# An antibody Fv against the helical face of an ANTAR domain

The surface covered by this antibody Fv was mostly helical, mixing charged and nonpolar side chains, with a few loop residues alongside. It belonged to an ANTAR domain-containing protein from Micromonosporaceae.

Target sequence: MQTALRSRVLIEQAKGVLAERLKLDMAEAFTLLRGDARNHNRRLSDLAQAIVDGTEQIPPATVANPPR

Starting design: VH: QVQLPESGPRLVKPSETLSLTCSVSGESITSSNTQWTWIRQHPGKGLEWIGNINSNRNAQYSPSLKTRLTISIDTSKNQFYLRLNSATAADTAVYYCARDTIAHPRVPGSVDGLDVWGQGTTVTVSS VL: DIVMTQSPLSLPVTPGEPASISCRSSQSLVLSDGISFLDWYLQKPGQSPQLLIYLASNRASGVPDRFSGSGSGTYFTLKISRVEAEDVGVYYCMQDLDYPFTFGQGTKVEIK

Computed backbone of the complex, before any changes:
């Protein structure tokens, strides 16, 4: 059995932090969280943990400046 | 349009290093929300993701190849590379490079996935 | 690793008829918000793969609307409403939620 339950809890918590801080709905927050993890080539659960712990943030500019 | 030609030796001897180059044209390799990816396909078999790299040189590798695999990037040449050490016959495959585009929440309907592929290059590992 | 399992592995079709391919993941590809990180690719004979469907249900640019994707979580379906001769090839599902990214085994679609 995987530790998938704990990872999912962290991801849900990180989505909540992002949604509140950046004024996103939960689907937008998840897409942003995953996108940032991919752009830094990190595991999603690791980034989620860092956001929940307050050791990292996704800057508001990331939401305002979509990539091209 | 964006094109991703693969290049490199088509025949590699066992125990030697398999080395490939993907040349990115029509787009900067430093484009945001993009990862540069290697996929392979053994003869008569399905697709296997083997690794990727972003422009900040952060790479991820398939666990089955991690001990032998290096993916690197040269942003000044607009190229990324695959090196697979200690090649065996089991490494015989078609190798593709591909662009992996990452969705953004403020771009409705933004693409997510391997949206541009190279033509593929066949590498044979044989004496 | 997230294992992707396709069914069927071989799908003979008659032109003009519908076709359906399923893909199951060993772990959920969605959490609570409904977005699933599941893509579909088609590899036509002698060609490189091409993206058909991304995020479970979105058609990539230039993909005909006879292709549709659906599903969420662990079970996904690709449907072709009326198969055409150019639709032959091998179809793959792929998850890109978490590393390592993994493909299904492929479904070979062929005429008759």
């Amino acid at each position: 059995m995987q530790t998938a339950l704990r990872s999912r809890v962290l991801i849900e918590q990180a989505k909540g932090v992002l949604a509140e801080r950046l004024k996103l709905d939960m689907a937008e927050a998840f897409t942003l969280l995953r996108g940032d993890a991919r752009n830094h080539n990190r595991r999603l659960s690791d980034l989620a943990q860092a956001i929940v712990d307050g050791t990292e943030q996704i800057p508001p500019a990331t939401v305002a400046n979509p990539p091209r | 349009q964006v094109q991703l030609p693969e290049s490199g030796p088509r025949l590699v001897k066992p125990s030697e290093t398999l080395s490939l180059t993907c040349s990115v044209s029509g787009e900067s390799i430093t484009s945001s929300n993009t990862q540069w990816t290697w996929i392979r396909q053994h003869p008569g078999k399905g697709l296997e993701w083997i690794g990727n790299i972003n422009s900040n040189r952060n790479a991820q590798y398939s666990p089955s190849l991690k001990t032998r695999l290096t993916i690197s990037i040269d942003t000044s040449k607009n190229q990324f590379y695959l090196r697979l050490n200690s090649a065996t016959a089991a490494d015989t495959a078609v190798y593709y490079c591909a662009r992996d585009t990452i969705a953004h929440p403020r771009v409705p309907g933004s693409v997510d996935g391997l949206d541009v592929w190279g033509q593929g290059t066949t590498v044979t590992v044989s004496s | 690793d997230i294992v992707m399992t396709q069914s069927p592995l071989s799908l003979p079709v008659t032109p003009g008829e519908p076709a359906s391919i399923s893909c199951r993941s060993s772990q959920s590809l969605v959490l609570s918000d409904g977005i699933s990180f599941l893509d579909w690719y088609l590899q036509k004979p002698g060609q490189s793969p091409q993206l058909l469907i991304y995020l479970a249900s979105n058609r990539a640019s230039g993909v005909p609307d006879r292709f549709s994707g659906s599903g969420s979580g662990t079970y996904f379906t690709l449907k072709i409403s009326r198969v055409e001769a150019e639709d032959v090839g091998v179809y793959y599902c792929m998850q890109d939620l978490d590393y390592p990214f993994t493909f299904g085994q492929g479904t070979k679609v062929e005429i008759k």

Binding was never measured, and every structure and outcome here came from a computational prediction. Numbering runs sequentially along each chain rather than following an antibody scheme. Binder residues are marked VH or VL, and unmarked numbered residues belong to the target. Each variant was built on and compared with the best so far, the working design.

## 1. VL Asp33

Glutamate went in place of VL Asp33 in CDR-L1, whose contacts were unknown because the starting design could not be placed reliably. The mutation was expected to enhance affinity and was kept. The glutamate formed a salt bridge with Lys15 and lay against Met26, Ala27 and Phe30. Its extra reach probably outweighed repulsion from nearby Glu12.

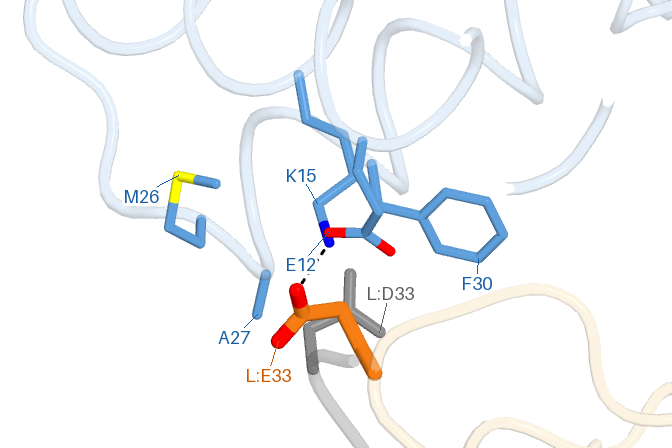
Glutamate (orange) in place of VL Asp33 (gray), with target Glu12, Lys15, Met26, Ala27 and Phe30 (blue). In every panel, a dashed line is a polar contact in that particular model; the discussion ignores those that don't recur across predictions.

## 2. VH Asp112

Arginine in place of VH Asp112 changed a CDR-H3 residue that formed a salt bridge with Arg34. This was computed to be unfavorable. No dependable pose emerged, plausibly because two positive charges now faced each other.

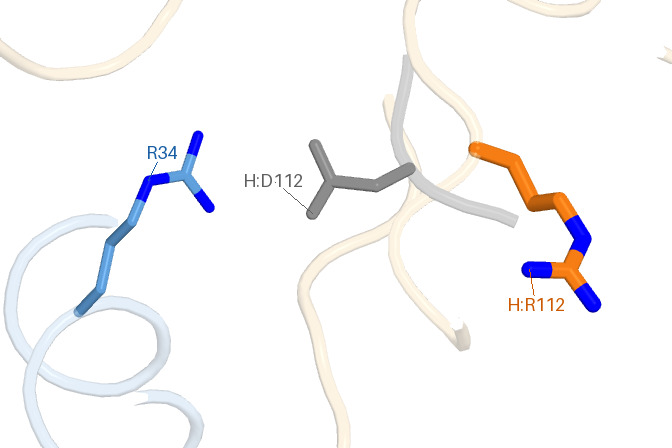
Arginine in place of VH Asp112, with target Arg34.

## 3. VH Thr34 and His104

This variant had isoleucine in place of VH Thr34, which grazed Asn39, and glycine in place of VH His104, which hydrogen-bonded to the Thr62 backbone and touched Val63, Pro66 and Pro67. The pair was expected to reduce affinity, and the pose became uncertain. Losing the histidine ring could explain this, though neither mutation was tried alone.

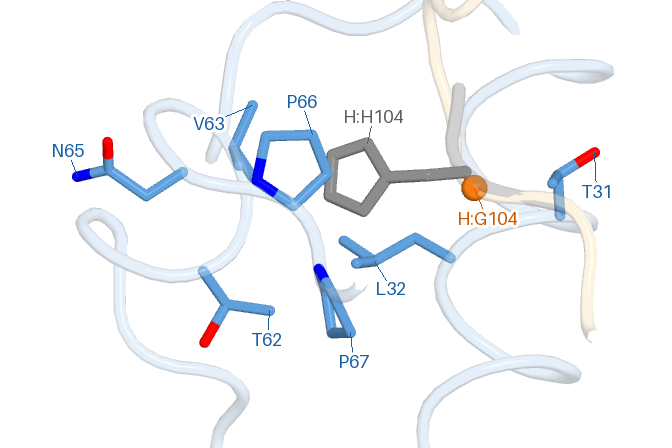
Glycine in place of VH His104, with target Thr62, Val63, Pro66 and Pro67.

## 4. VH Arg106 and VL Glu33

Methionine went in place of VH Arg106, which paired with Glu28 and touched Val63, and leucine in place of VL Glu33, the partner of Lys15. The computed effect was unfavorable, with no reliable placement. Removing both salt bridges was a likely cause.

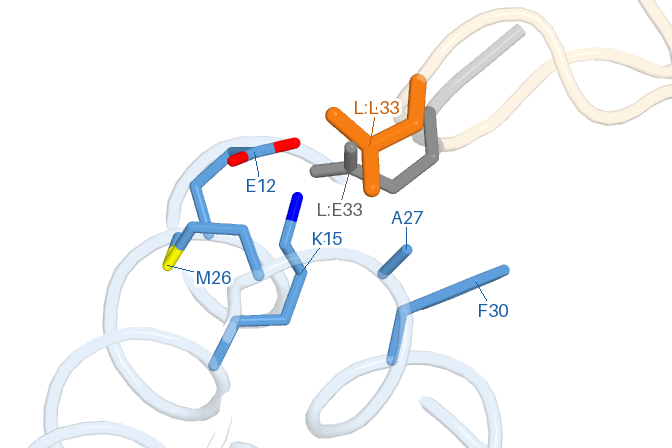
Leucine in place of VL Glu33, with target Glu12, Lys15 and Phe30.

## 5. VL Phe37

Leucine was tried in place of VL Phe37, whose ring rested against Phe30 and Arg34. Predicted affinity was essentially unchanged, and the phenylalanine stayed. Leucine touched only Arg34, while gains and losses elsewhere may have balanced out.

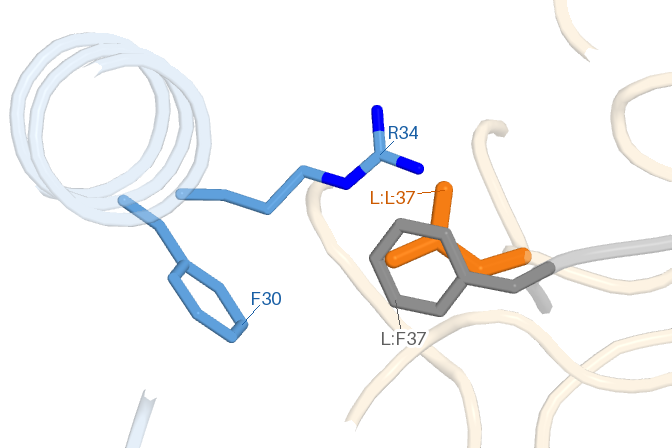
Leucine in place of VL Phe37, with target Phe30 and Arg34.

## 6. VH Ala103

In CDR-H3, isoleucine went in place of VH Ala103, which only brushed Thr31. It was expected to enhance affinity greatly and joined the working design. The isoleucine itself merely grazed Thr31 and Arg34, too little to explain the gain. Its branched side chain may have steadied the loop, since VH His104 now reached Leu32. VH Asn54 also gained a hydrogen bond to Asn41.

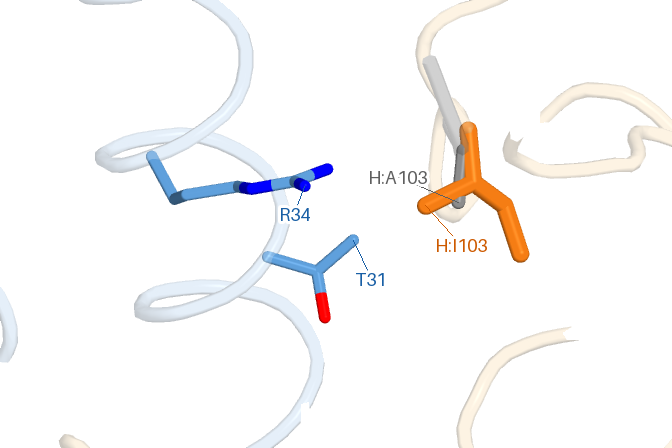
Isoleucine in place of VH Ala103, with target Thr31 and Arg34.

## 7. VH Arg106

Next came tryptophan in place of VH Arg106, which paired with Glu28, hydrogen-bonded to the Lys23 backbone and touched Val63. The variant was computed to be unfavorable. The indole lay against Leu24 and Pro66, apparently a poor trade for the polar contacts, and VH His104 lost its bond to Thr62.

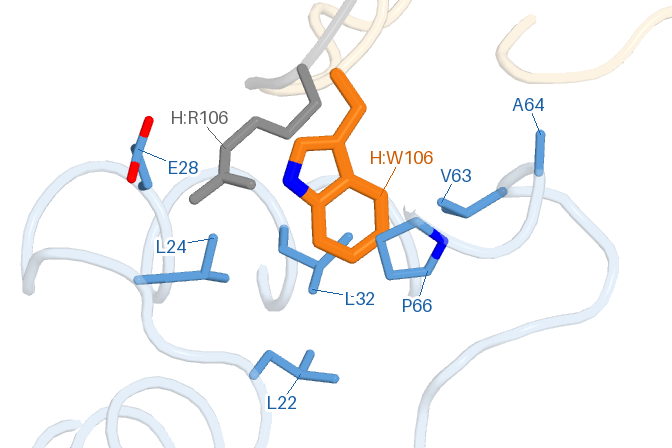
Tryptophan in place of VH Arg106, with target Leu24, Glu28, Val63 and Pro66.

## 8. VL Ser32

Tryptophan was also tried in place of VL Ser32, which hydrogen-bonded to Glu12 and Lys15 and touched Phe30. A large reduction in affinity was predicted, and no convincing pose remained. The site probably suited a small hydroxyl group and had little room for an indole.

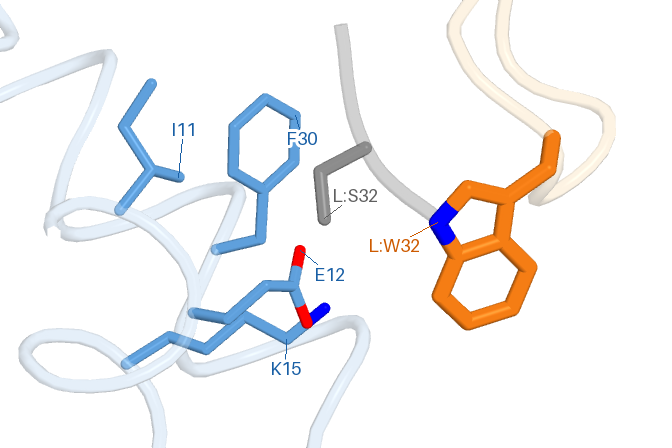
Tryptophan in place of VL Ser32, overlaid on the earlier design's pose, with target Ile11, Glu12, Lys15 and Phe30.

## 9. VH Arg106

Tyrosine in place of VH Arg106 again changed the partner of Glu28. It was expected to reduce affinity. The ring touched only Leu24, and VH His104 lost contact with Pro66. Together, the two aromatic variants suggested that packing could not replace the positive charge here.

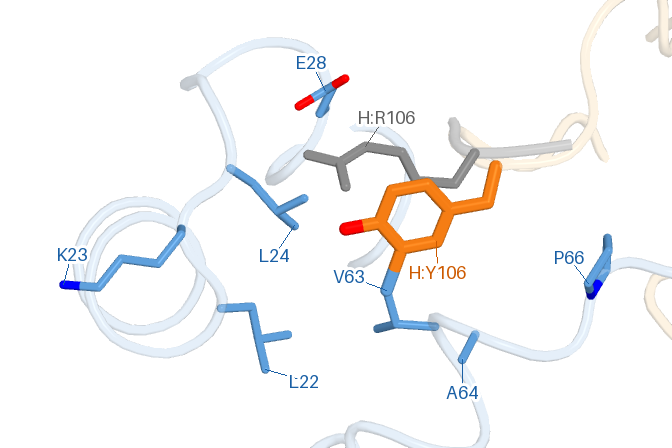
Tyrosine in place of VH Arg106, with target Lys23, Leu24 and Glu28.

## 10. VH Ser32 and Pro105

Aspartate in place of VH Ser32, which touched Pro67, came with leucine in place of VH Pro105, which sat against Glu28, Thr31 and Leu32. The combination was computed to be unfavorable. Aspartate still touched Pro67, but leucine traded Thr31 and Leu32 for Val63. Neighboring CDR-H3 contacts also slipped, hinting at a distorted loop, though the mutations' effects could not be separated.

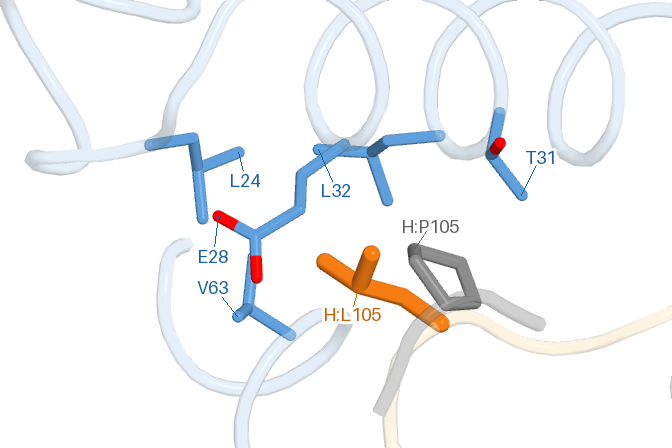
Leucine in place of VH Pro105, with target Glu28, Thr31, Leu32 and Val63.

## 11. VL Glu33

Aspartate went back in place of VL Glu33, which contacted Lys15, Met26, Ala27 and Phe30. This was expected to reduce affinity sharply. The Lys15 salt bridge survived, but contact with Met26 and Ala27 disappeared. Since the charge was identical, glutamate's extra methylene probably made the difference.

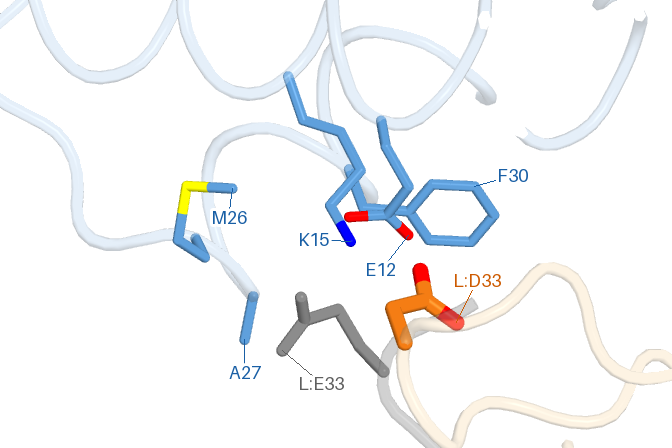
Aspartate in place of VL Glu33, with target Lys15, Met26, Ala27 and Phe30.

## 12. VH Asn33 and Ser55

This variant put tyrosine in place of both VH Asn33, which hydrogen-bonded to Asn39, and VH Ser55, a CDR-H2 residue with no consistent contact. It was computed to be favorable, and both mutations were carried forward. VH Tyr33 kept the backbone hydrogen bond and spread over Gly35, Asn39 and Pro67, while VH Tyr55 skimmed Asn39. Broader packing may have helped, but neither tyrosine could be credited alone.

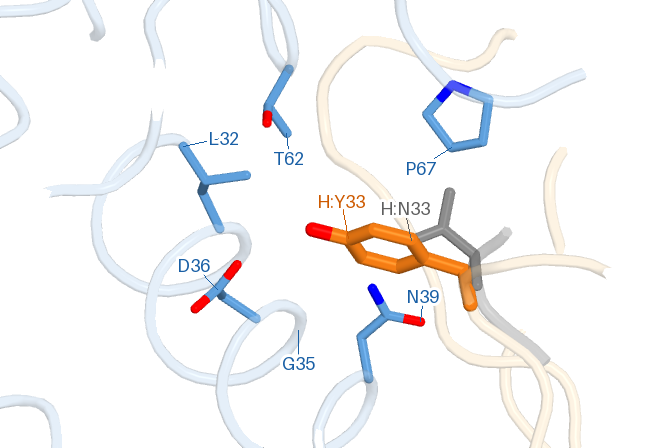
Tyrosine in place of VH Asn33, with target Gly35, Asn39 and Pro67.

## 13. VH His104 and Val107

Isoleucine went in place of both VH His104, which contacted Leu32, Thr62, Pro66 and Pro67, and VH Val107, which touched Pro67. Predicted affinity fell. VH Ile104 made no lasting contact, and VH Ile107 only brushed Arg68. The histidine's lost packing and hydrogen bond offered a plausible, unproven explanation.

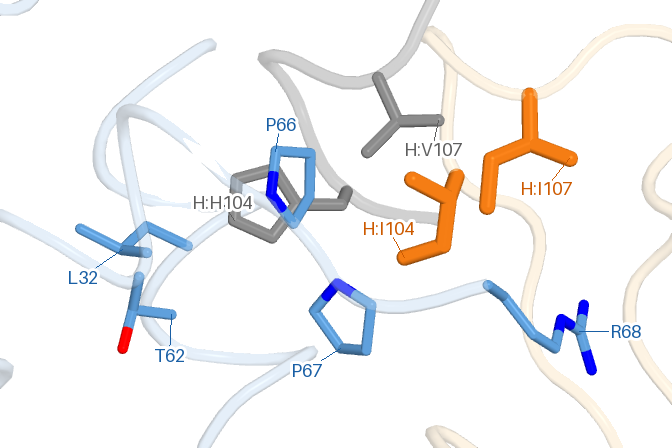
Isoleucine in place of VH His104 and VH Val107, with target Leu32, Thr62, Pro66, Pro67 and Arg68.

## 14. VH Asp112 and VL Phe37

Tyrosine in place of VH Asp112, the partner of Arg34, accompanied isoleucine in place of VL Phe37, which lay against Phe30 and Arg34. The result was computed to be strongly unfavorable. Tyrosine hydrogen-bonded to Arg34, and isoleucine touched that arginine but not Phe30. The missing salt bridge probably mattered, although the isoleucine may have contributed too.

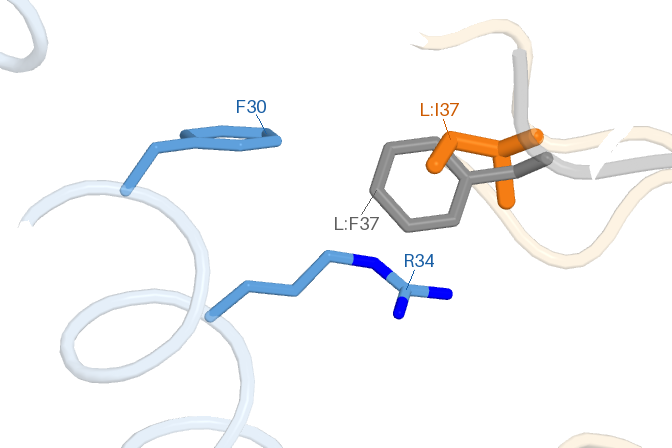
Isoleucine in place of VL Phe37, with target Phe30 and Arg34.

## 15. VH Ser32

Aspartate was tried alone in place of VH Ser32, by now only lightly touching Asn39 and Pro67. The computed effect was about neutral, and the serine stayed. A new hydrogen bond to Asn39 apparently added little, perhaps offset by the cost of stripping water from the carboxylate.

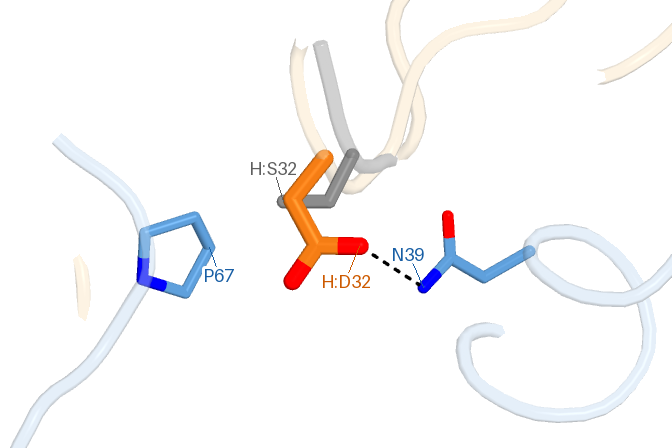
Aspartate in place of VH Ser32, with target Asn39 and Pro67.

## 16. VH Ser32 and Pro105

Aspartate in place of VH Ser32, beside Asn39 and Pro67, was paired again with leucine in place of VH Pro105, still against Glu28, Thr31 and Leu32. This variant was expected to reduce affinity. Leucine reached Val63 but lost Leu32, and VH Arg106 lost Val63 and Pro66. With the aspartate neutral by itself, the likely cause was removing the proline, whose ring may have shaped the loop.

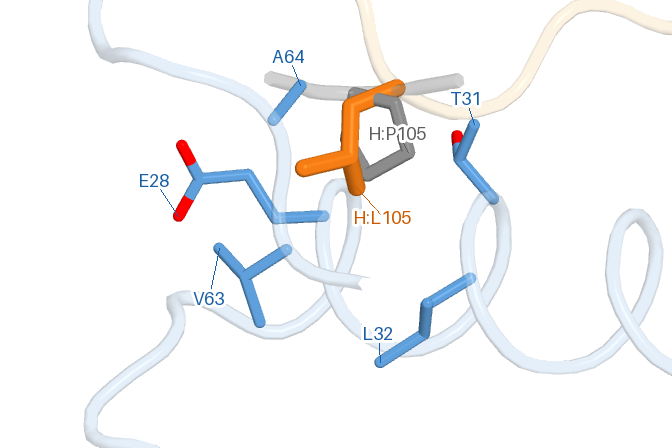
Leucine in place of VH Pro105, with target Glu28, Thr31, Leu32 and Val63.

## 17. VH Val107

Isoleucine alone went in place of VH Val107, which rested on Pro67. Little change in affinity was expected, so the valine remained. Isoleucine additionally reached Pro66, without evident benefit. This tolerance pointed to the VH His104 mutation as the problem in variant 13.

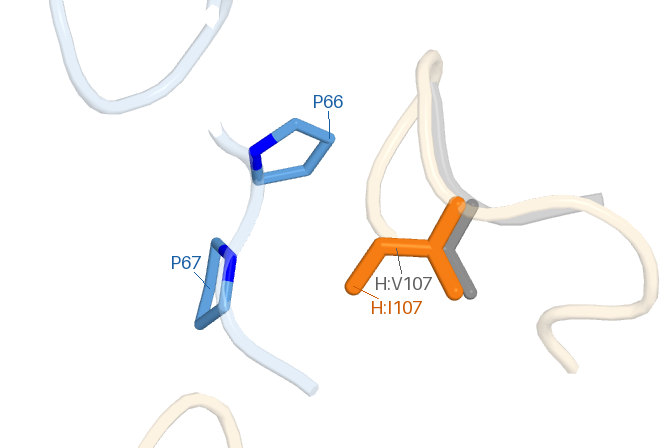
Isoleucine in place of VH Val107, with target Pro66 and Pro67.

## 18. VH Asp100

Glutamate in place of VH Asp100 lengthened a CDR-H3 side chain paired with Arg38. The mutation was computed to be unfavorable. The salt bridge persisted, but VH Gln35 lost hydrogen bonds to Arg38 and Asn41. The longer acid seemed to disturb that network, despite new contacts elsewhere.

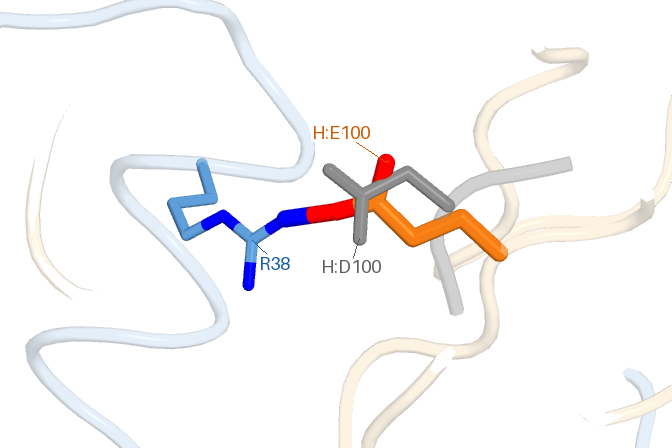
Glutamate in place of VH Asp100, with target Arg38.

## The final design

The best design was variant 12, expected to have much higher affinity than the start, with a moderately confident predicted interface. It carried glutamate in place of VL Asp33, isoleucine in place of VH Ala103, and tyrosine in place of both VH Asn33 and VH Ser55.

Final design: VH: QVQLPESGPRLVKPSETLSLTCSVSGESITSSYTQWTWIRQHPGKGLEWIGNINYNRNAQYSPSLKTRLTISIDTSKNQFYLRLNSATAADTAVYYCARDTIIHPRVPGSVDGLDVWGQGTTVTVSS VL: DIVMTQSPLSLPVTPGEPASISCRSSQSLVLSEGISFLDWYLQKPGQSPQLLIYLASNRASGVPDRFSGSGSGTYFTLKISRVEAEDVGVYYCMQDLDYPFTFGQGTKVEIK

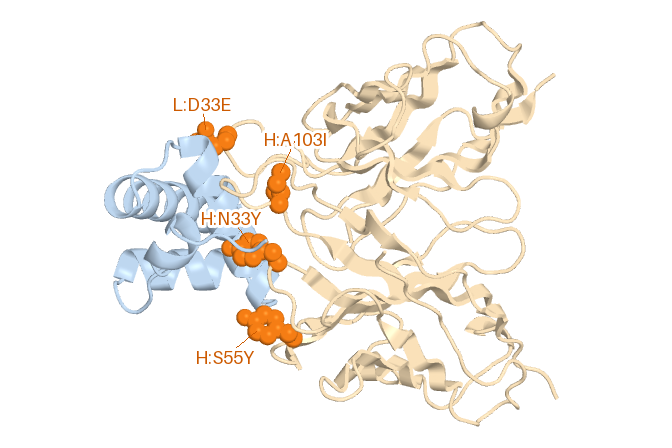
The final complex, with the target pale blue, the binder pale orange and the mutated side chains as orange spheres.

## What this target wanted

The predictions favored complementary charges with the proper reach: VL Glu33 for Lys15, the shorter VH Asp100 for Arg38, VH Asp112 for Arg34 and VH Arg106 for Glu28. In the model, VL Asp96 also paired with both target arginines, while VH Gln35 and the CDR-H2 asparagines hydrogen-bonded along Arg38 to Asn41.

Around these, the predictions favored a small, polar VL Ser32 and a CDR-H3 containing VH Ile103, VH His104 and VH Pro105, which supplied branching, a hydrogen-bonding ring and probably rigidity. The tyrosines at VH positions 33 and 55 were favored as a pair. Modest changes at VH Ser32, VH Val107 and VL Phe37 could be tolerated without gain. The changes to avoid, by these predictions, were removing or reversing paired charges, shortening VL Glu33, lengthening VH Asp100, putting bulk at VL Ser32, and replacing the histidine or proline that lay against Leu32.